The binder covered a mostly helical surface of its target, where oily side chains lay among polar and charged ones. That target was a cyanobacterial protein containing the dimerisation domain of glutamyl-tRNA reductase, and the binder was a nanobody. Every structure and outcome described here was computed, with designs judged at their predicted interface rather than measured.

Target sequence: MDDLKAVVAQNQESRRRIAQEAEGLLEEESEAFDVWLRSLETVTTISCLRDKIETIREQELEKALSRLGSEFAEKHQEVIEALTRGIVNKILHDPMVQLRAQQDVEARRRCMQTLQMLFNLDVEELFS

Starting nanobody: EVQLVESGGGLVQAGGSLRLSCVASGIIIRLAYMAWYRQPPGNERDWVATISPRSIKYADSVKGRFTVSRDNAKNTLYLQMNSLEPEDTATYYCWDGYWDIWGQGTLVTVSS

Backbone model:
């Protein structure tokens, strides 16, 4: 057998093995990326929801304090603020527990998409 | 599973500084909605600061003295506390708004 033909055949086999290894690594990376992406959607959706609710809470708190006058507001702001945070946290407690307990990845994903639609969330803003 | 572990508490003199750490697992801290709370002895848990992807907010009582930051590589949330006062004495808790999960708390005692 020609020594040149043997070297070429050896190089072709090496390239084939490298391509196989690369394909396997790409498939593993694609699966890991998909898991990461689904986790990212859940985190971003809940964070966006909390940001929107916090904005509403702050706006309503400011309205209330403004109507009560500066002396009353200064004296009682901490208690009133704690009230508003308590209401928000109590409302969100049961939904968060249920979402945390949901093991079905597709059911959780549907919940996230529903939250985005119902609350008009723009999760893309978190990346800008 | 999401887990939060606070550390860095201790005894410090008034006017001193302390940095608390909250190591998170199971969440992406860069995108998380998280907060620090504190519970003074014999009192209810009070809000201290919140960090979200868009903003960082502080209670009026700590504004200018406390700073929240994060290290994405270590997946860790920090609370830098400067100019500490005896009324800052409390157990400090890290809270994750993503799952409504609390850490175990770390005690900070500020002596006069």
């Amino acid at each position: 057998m020609d020594d040149l033909k043997a070297v070429v055949a050896q190089n072709q086999e090496s390239r084939r093995r490298i391509a196989q290894e690369a394909e396997g690594l790409l498939e593993e990376e694609s699966e890991a990326f998909d898991v990461w992406l689904r986790s990212l959607e859940t985190v971003t959706t809940i964070s966006c929801l909390r940001d929107k609710i916090e904005t509403i809470r702050e706006q309503e708190l400011e309205k209330a304090l403004s109507r009560l006058g500066s002396e009353f507001a200064e004296k009682h702001q901490e208690v009133i603020e704690a009230l508003t945070r308590g209401i928000v946290n109590k409302i969100l407690h049961d939904p968060m527990v249920q979402l945390r307990a949901q093991q079905d990845v597709e059911a959780r994903r549907r919940c996230m998409q529903t939250l985005q639609m119902l609350f008009n969330l723009d999760v893309e803003e978190l990346f800008s | 599973e999401v887990q939060l572990v606070e550390s860095g508490g201790g005894l410090v003199q008034a006017g001193g500084s302390l940095r608390l750490s909250c190591v998170a697992s199971g969440i992406i801290i860069r995108l998380a909605y998280m907060a620090w709370y504190r519970q003074p002895p014999g009192n209810e848990r009070d809000w201290v600061a919140t960090i979200s992807p868009r903003s960082i907010k502080y209670a009026d009582s700590v504004k200018g003295r406390f700073t929240v930051s994060r290290d994405n590589a270590k997946n860790t949330l920090y609370l830098q506390m400067n100019s500490l006062e005896p009324e800052d004495t409390a157990t400090y808790y890290c809270w994750d708004g993503y799952w409504d999960i609390w850490g175990q708390g770390t005690l900070v005692t500020v002596s006069s």

Residues are numbered sequentially along each chain, without an antibody numbering scheme. The starting design, which served as the first lead, could not be placed on the target with confidence.

## Round 1: position 33

Glutamate in place of Tyr33, in the binder's CDR1 loop, was computed to be unfavorable. The mutation traded an aromatic ring for a negative charge, but neither design had a reliable placement, so contacts could not explain the result.

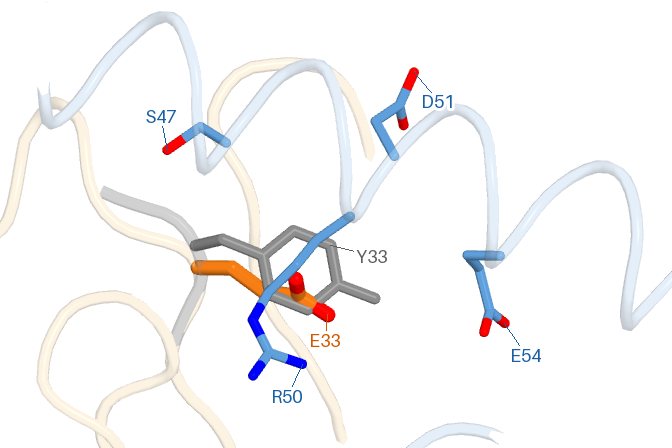
Glutamate in place of Tyr33 near target Ser47, Arg50, Asp51 and Glu54, with the old side chain in gray, the new one in orange and target residues in blue. In every panel, a dashed line is a polar contact in that particular model; the text goes by what most predictions agree on, which may be fewer bonds.

## Round 2: positions 28 and 52

Threonine in place of Ile28 in CDR1, together with arginine in place of Ser52 in CDR2, was also computed to be unfavorable. One site became more polar and the other larger and positively charged. The binder's position remained uncertain, and neither mutation could be singled out.

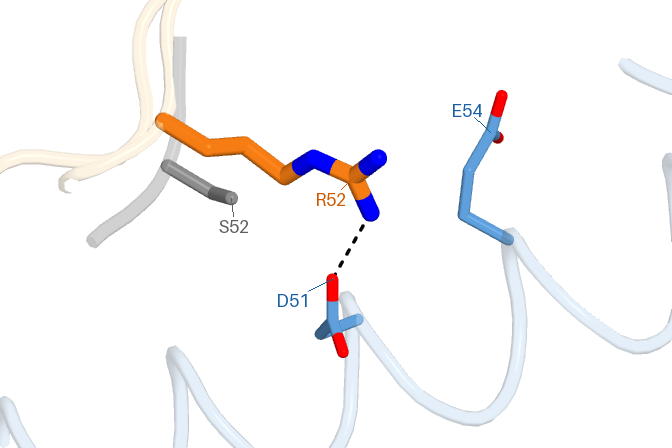
Arginine in place of Ser52, with target Asp51 and Glu54.

## Round 3: position 101

Tryptophan in place of Ile101, in CDR3, was computed to be favorable, and this design became the current lead. The nanobody now had a credible placement on the target. Yet the new ring made no consistent contact there, so its effect may have been indirect, perhaps through the shape of the loop.

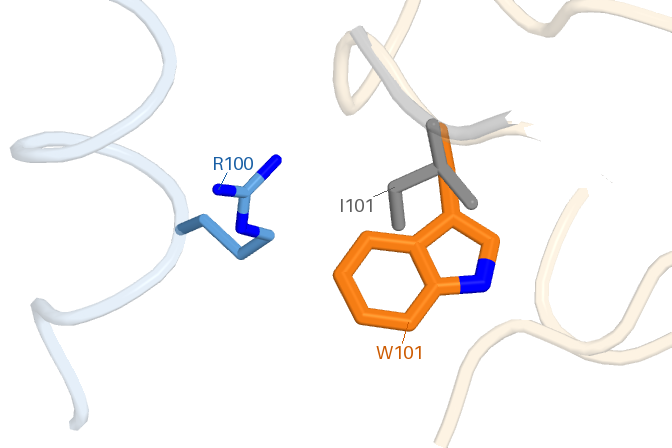
Tryptophan in place of Ile101, with target Arg100.

## Round 4: positions 31 and 99

This round put threonine in place of Leu31 in CDR1 and phenylalanine in place of Trp99 in CDR3, a combination computed to be unfavorable. Leu31 had nestled against the target's Leu40, Thr44 and Phe127, with a backbone hydrogen bond to its Ser47. Trp99 had leaned on target Arg100 and bonded to it through the backbone.

The variant could no longer be placed reliably. Shorter, more polar threonine may have filled the oily patch poorly, though the two mutations were not separated.

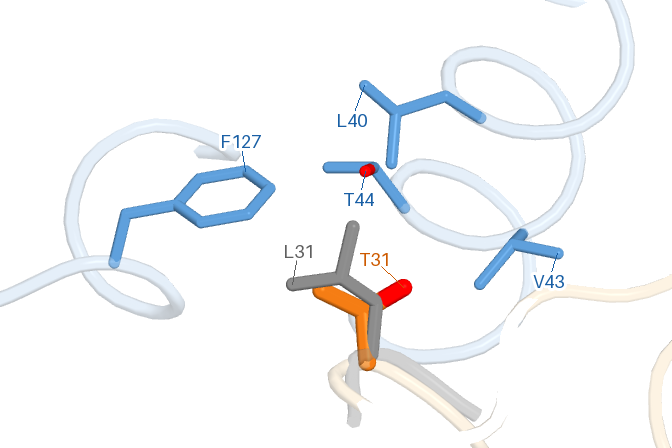
Threonine in place of Leu31, with target Leu40, Val43, Thr44 and Phe127.

## Round 5: positions 53 and 100

Serine in place of Pro53 in CDR2, with tyrosine in place of Asp100 in CDR3, was computed to be strongly unfavorable. Pro53 had rested on target Leu126, while Asp100 had hydrogen-bonded to target His93 and lain against Met96. The modelled placement became uncertain. Losing proline's rigid, nonpolar ring could have mattered, as could the added bulk at position 100.

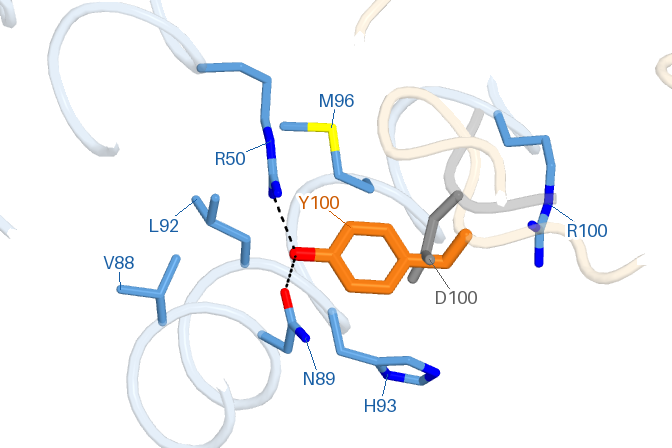
Tyrosine in place of Asp100, with target residues including Asn89, His93, Met96 and Arg100.

## Round 6: position 95

A single mutation, tyrosine in place of Trp95 at the base of CDR3, was computed to be strongly unfavorable. Trp95 had lain against target Arg50, and without it the binder had no dependable position. Tryptophan's broad face is a good partner for arginine, and a smaller aromatic ring apparently could not do the same job.

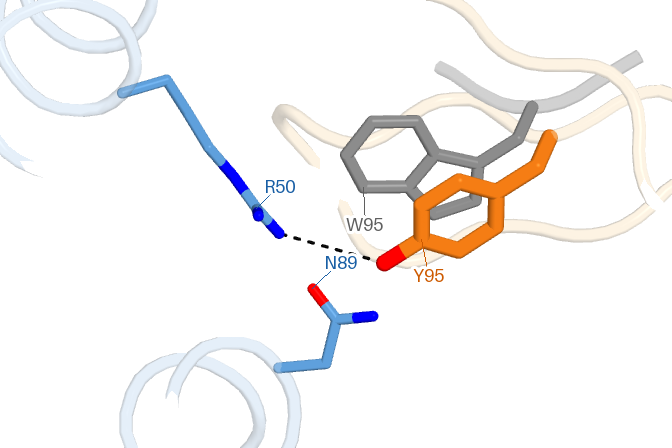
Tyrosine in place of Trp95, with target Arg50 and Asn89.

## Round 7: position 99

Aspartate in place of Trp99 was computed to be roughly neutral, so the current lead stayed. Position 99 left target Arg100 and instead touched and hydrogen-bonded to target His93.

Elsewhere, binder Ile27 gained contact with target Val43, and binder Tyr98 moved from target Thr42 to Met96. Binder Tyr33 lost its backbone bond to target Ser47, and binder Arg54 lost contact with target Leu126. These gains and losses seem to have cancelled out.

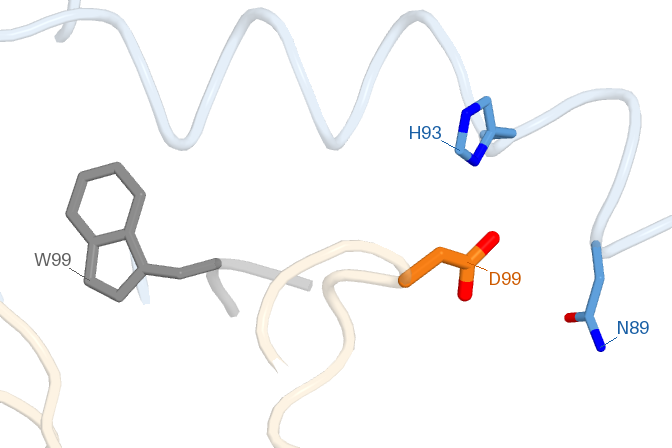
Aspartate in place of Trp99, with target Asn89 and His93 and the old binder laid onto the new pose.

## Round 8: positions 28 and 99

Methionine in place of Ile28 and isoleucine in place of Trp99 were together computed to be favorable, and both were carried forward. Each kept its predecessor's partners: Met28 sat against target Trp36 and Leu40, and Ile99 retained the contact and backbone bond with target Arg100.

Binder Ile27 picked up target Val43, while binder Leu31 lost target Phe127. With so little change in contacts, the benefit may have come from a closer fit of the two nonpolar side chains.

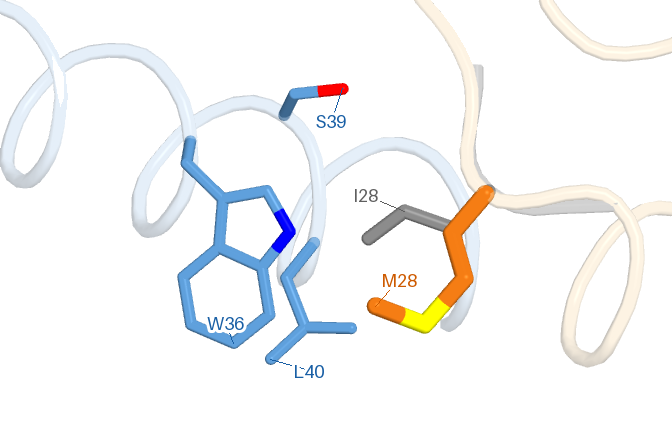
Methionine in place of Ile28, with target Trp36, Ser39 and Leu40.

## Round 9: positions 27 and 52

Next came valine in place of Ile27 in CDR1 and lysine in place of Ser52, computed as a pair to be strongly unfavorable. Ile27 had touched target Val43, and Ser52 had hydrogen-bonded to target Asp51. The variant lacked a trustworthy placement.

Lysine might seem a natural partner for aspartate, but a long side chain may not fit where serine already reaches. That would agree with round 2, although position 52 was never mutated alone.

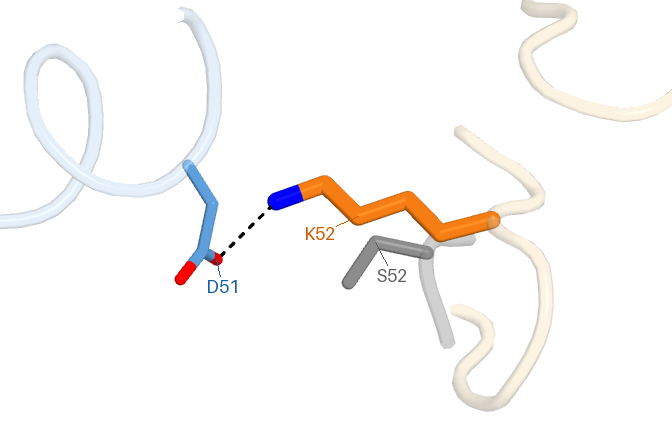
Lysine in place of Ser52, with target Asp51.

## Round 10: position 99

Tryptophan in place of Ile99, restoring the original residue, was computed to be unfavorable. Both side chains lay against target Arg100 and kept the backbone bond to it, so the contacts did not explain the difference. The comparison did isolate one part of round 8: with Met28 present, isoleucine was preferred at position 99.

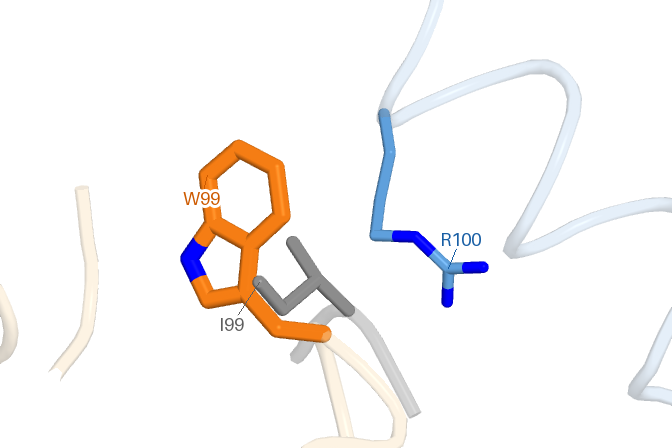
Tryptophan in place of Ile99, with target Arg100.

## Round 11: position 32

Threonine in place of Ala32, in CDR1, was computed to be strongly unfavorable. Alanine had only grazed target Val43 and Ser47, yet replacing it left the whole placement in doubt. A branched side chain may have crowded the target helix or distorted the loop. Even a residue with little contact can matter because it is small.

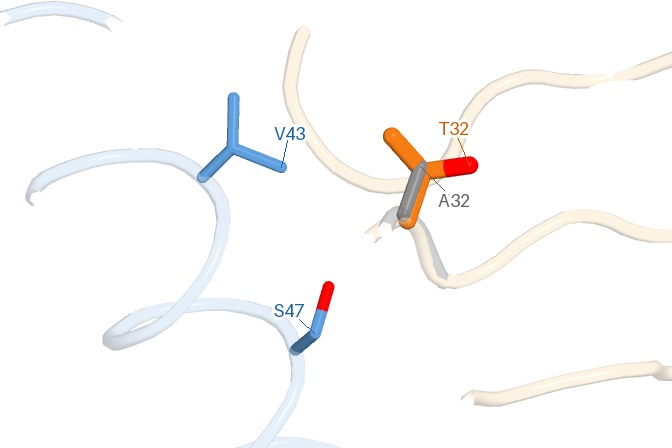
Threonine in place of Ala32, with target Val43 and Ser47.

## Round 12: position 98

In CDR3, aspartate in place of Tyr98 was computed to be unfavorable. Tyrosine had covered target Thr42 and Ile46. Aspartate touched target Val43, Ile46 and Ser47, hydrogen-bonding to both the side chain and the backbone of that serine.

Binder Leu31 traded target Leu40 for Phe127, binder Pro53 reached target Ser47, and binder Asp100 gained a backbone bond to target Arg100. Meanwhile, binder Ile27 and Ile99 stopped resting on target Val43 and Arg100, respectively. The new hydrogen bonds may not have repaid those losses and the cost of putting a charge beside nonpolar residues.

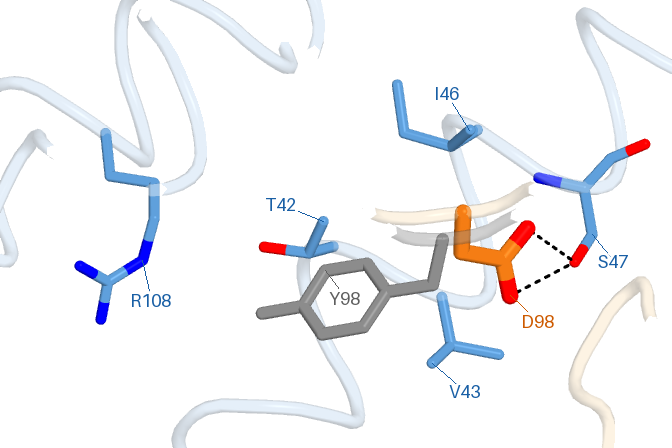
Aspartate in place of Tyr98, with target Thr42, Val43, Ile46, Ser47 and Arg108.

## Round 13: positions 33 and 54

Isoleucine in place of Tyr33, combined with leucine in place of Arg54 in CDR2, was computed to be strongly unfavorable. Tyr33 had spread across target Ser47, Arg50 and Asp51, with a backbone bond to the serine. Arg54 had formed a salt bridge with target Glu125 and touched Leu126.

No reliable placement survived. Purely nonpolar replacements probably suited these largely polar partners poorly, but the share of each mutation was unknown.

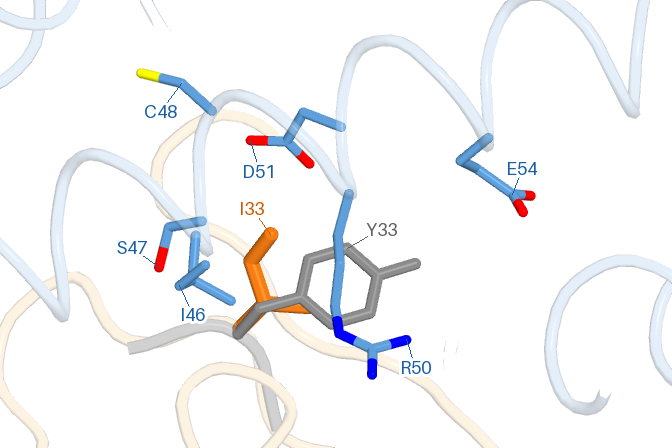
Isoleucine in place of Tyr33, laid onto the earlier design's pose, with target residues including Ser47, Arg50 and Asp51.

## Round 14: position 97

Tyrosine in place of Gly97, in CDR3, was computed to be strongly unfavorable. Glycine had hydrogen-bonded through its backbone to target Arg50, and the variant had no well-defined position. A large ring probably prevented that close approach, or disturbed a backbone shape that glycine adopts easily.

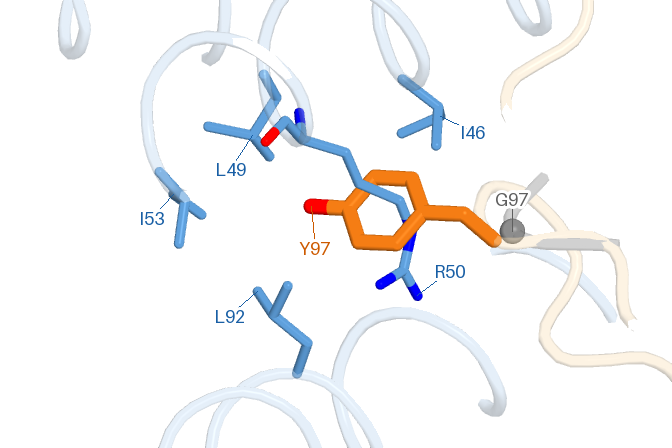
Tyrosine in place of Gly97, laid onto the earlier design's pose, with target residues including Ile46, Arg50 and Leu92.

## Round 15: positions 98 and 101

Valine in place of Tyr98 and isoleucine in place of Trp101 were computed to be strongly favorable together, and this design became the current lead. Val98 kept target Thr42 and Ile46 and added Val43, plausibly because a compact nonpolar group fitted that patch. Ile101 rested against target Arg100, whereas tryptophan had found no lasting partner.

Binder Pro53 gained target Ser47, and binder Asp100 gained a backbone bond to target Arg100. Binder Ile27 lost target Val43, and binder Leu31 lost target Leu40. Neither mutation could take sole credit, but the tryptophan that helped in round 3 was dispensable in this setting.

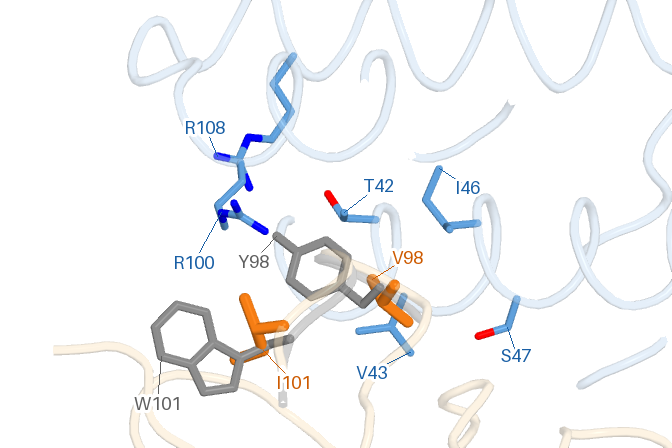
Valine in place of Tyr98 and isoleucine in place of Trp101, with target residues including Thr42, Val43, Ile46 and Arg100.

## Round 16: positions 97 and 100

Alanine in place of Gly97, with tyrosine in place of Asp100, was computed to be unfavorable. Ala97 touched target Arg50 but lacked glycine's backbone bond. Tyr100 kept the hydrogen bonds to target His93 and Arg100, and lay against target His93, Met96 and Val97.

Binder Asp60 also came close to target Glu81, bringing two negative charges together. That repulsion and the lost bond may have outweighed the wider contact.

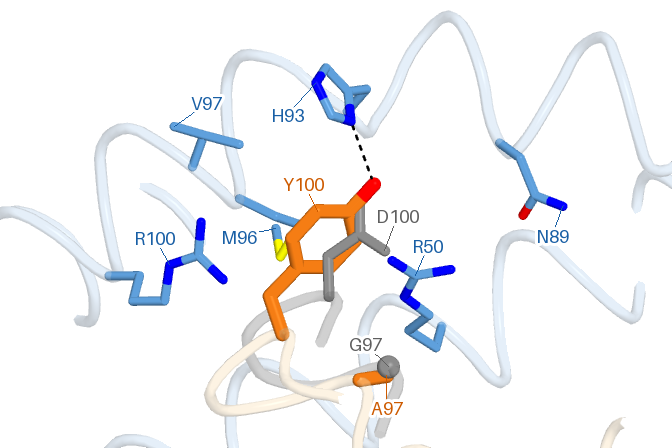
Alanine in place of Gly97 and tyrosine in place of Asp100, with target residues including Arg50, His93, Met96 and Arg100.

## What the predictions favored

The best design overall came from round 15. It was computed to be far more favorable than the start, with a confidently predicted interface, and differed from it only by Met28, Val98 and Ile99.

Final nanobody: EVQLVESGGGLVQAGGSLRLSCVASGIMIRLAYMAWYRQPPGNERDWVATISPRSIKYADSVKGRFTVSRDNAKNTLYLQMNSLEPEDTATYYCWDGVIDIWGQGTLVTVSS

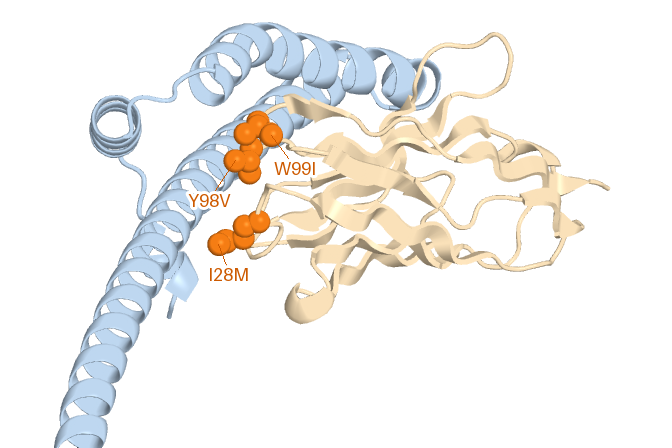
The final complex, with the target in pale blue, the binder in pale orange and side chains that differ from the start as orange spheres.

The predictions favored nonpolar binder side chains along the target helix from Trp36 to Ile46, supplied by Met28, Leu31 and Val98. Binder Ile99 and Ile101 flanked target Arg100, while binder Asp100 hydrogen-bonded to target His93. Around target Ser47 and Arg50, the preferred binder arrangement was broad aromatic rings at Tyr33 and Trp95, with minimal side chains at Ala32 and Gly97.

The acidic part of the target was met by polar partners: binder Ser52 bonded to Asp51, binder Arg54 paired with Glu125, and binder Lys57 paired with Glu54 and Glu58. Binder Pro53 covered target Leu126, and the framework's Tyr37 and Trp47 met target Asn89 and Arg85. Lys57 and these framework residues were never varied, so their importance was untested.

Single mutations argued against added bulk at binder positions 32 and 97, a smaller ring at 95, and a negative charge at 33 or 98. With less certainty, paired mutations argued against long basic residues at 52, tyrosine at 100, and giving up Leu31, Pro53 or Arg54. Overall, the predictions favored side chains matched in size and polarity to their patch of the target, and extra contacts alone were no guarantee of a better design.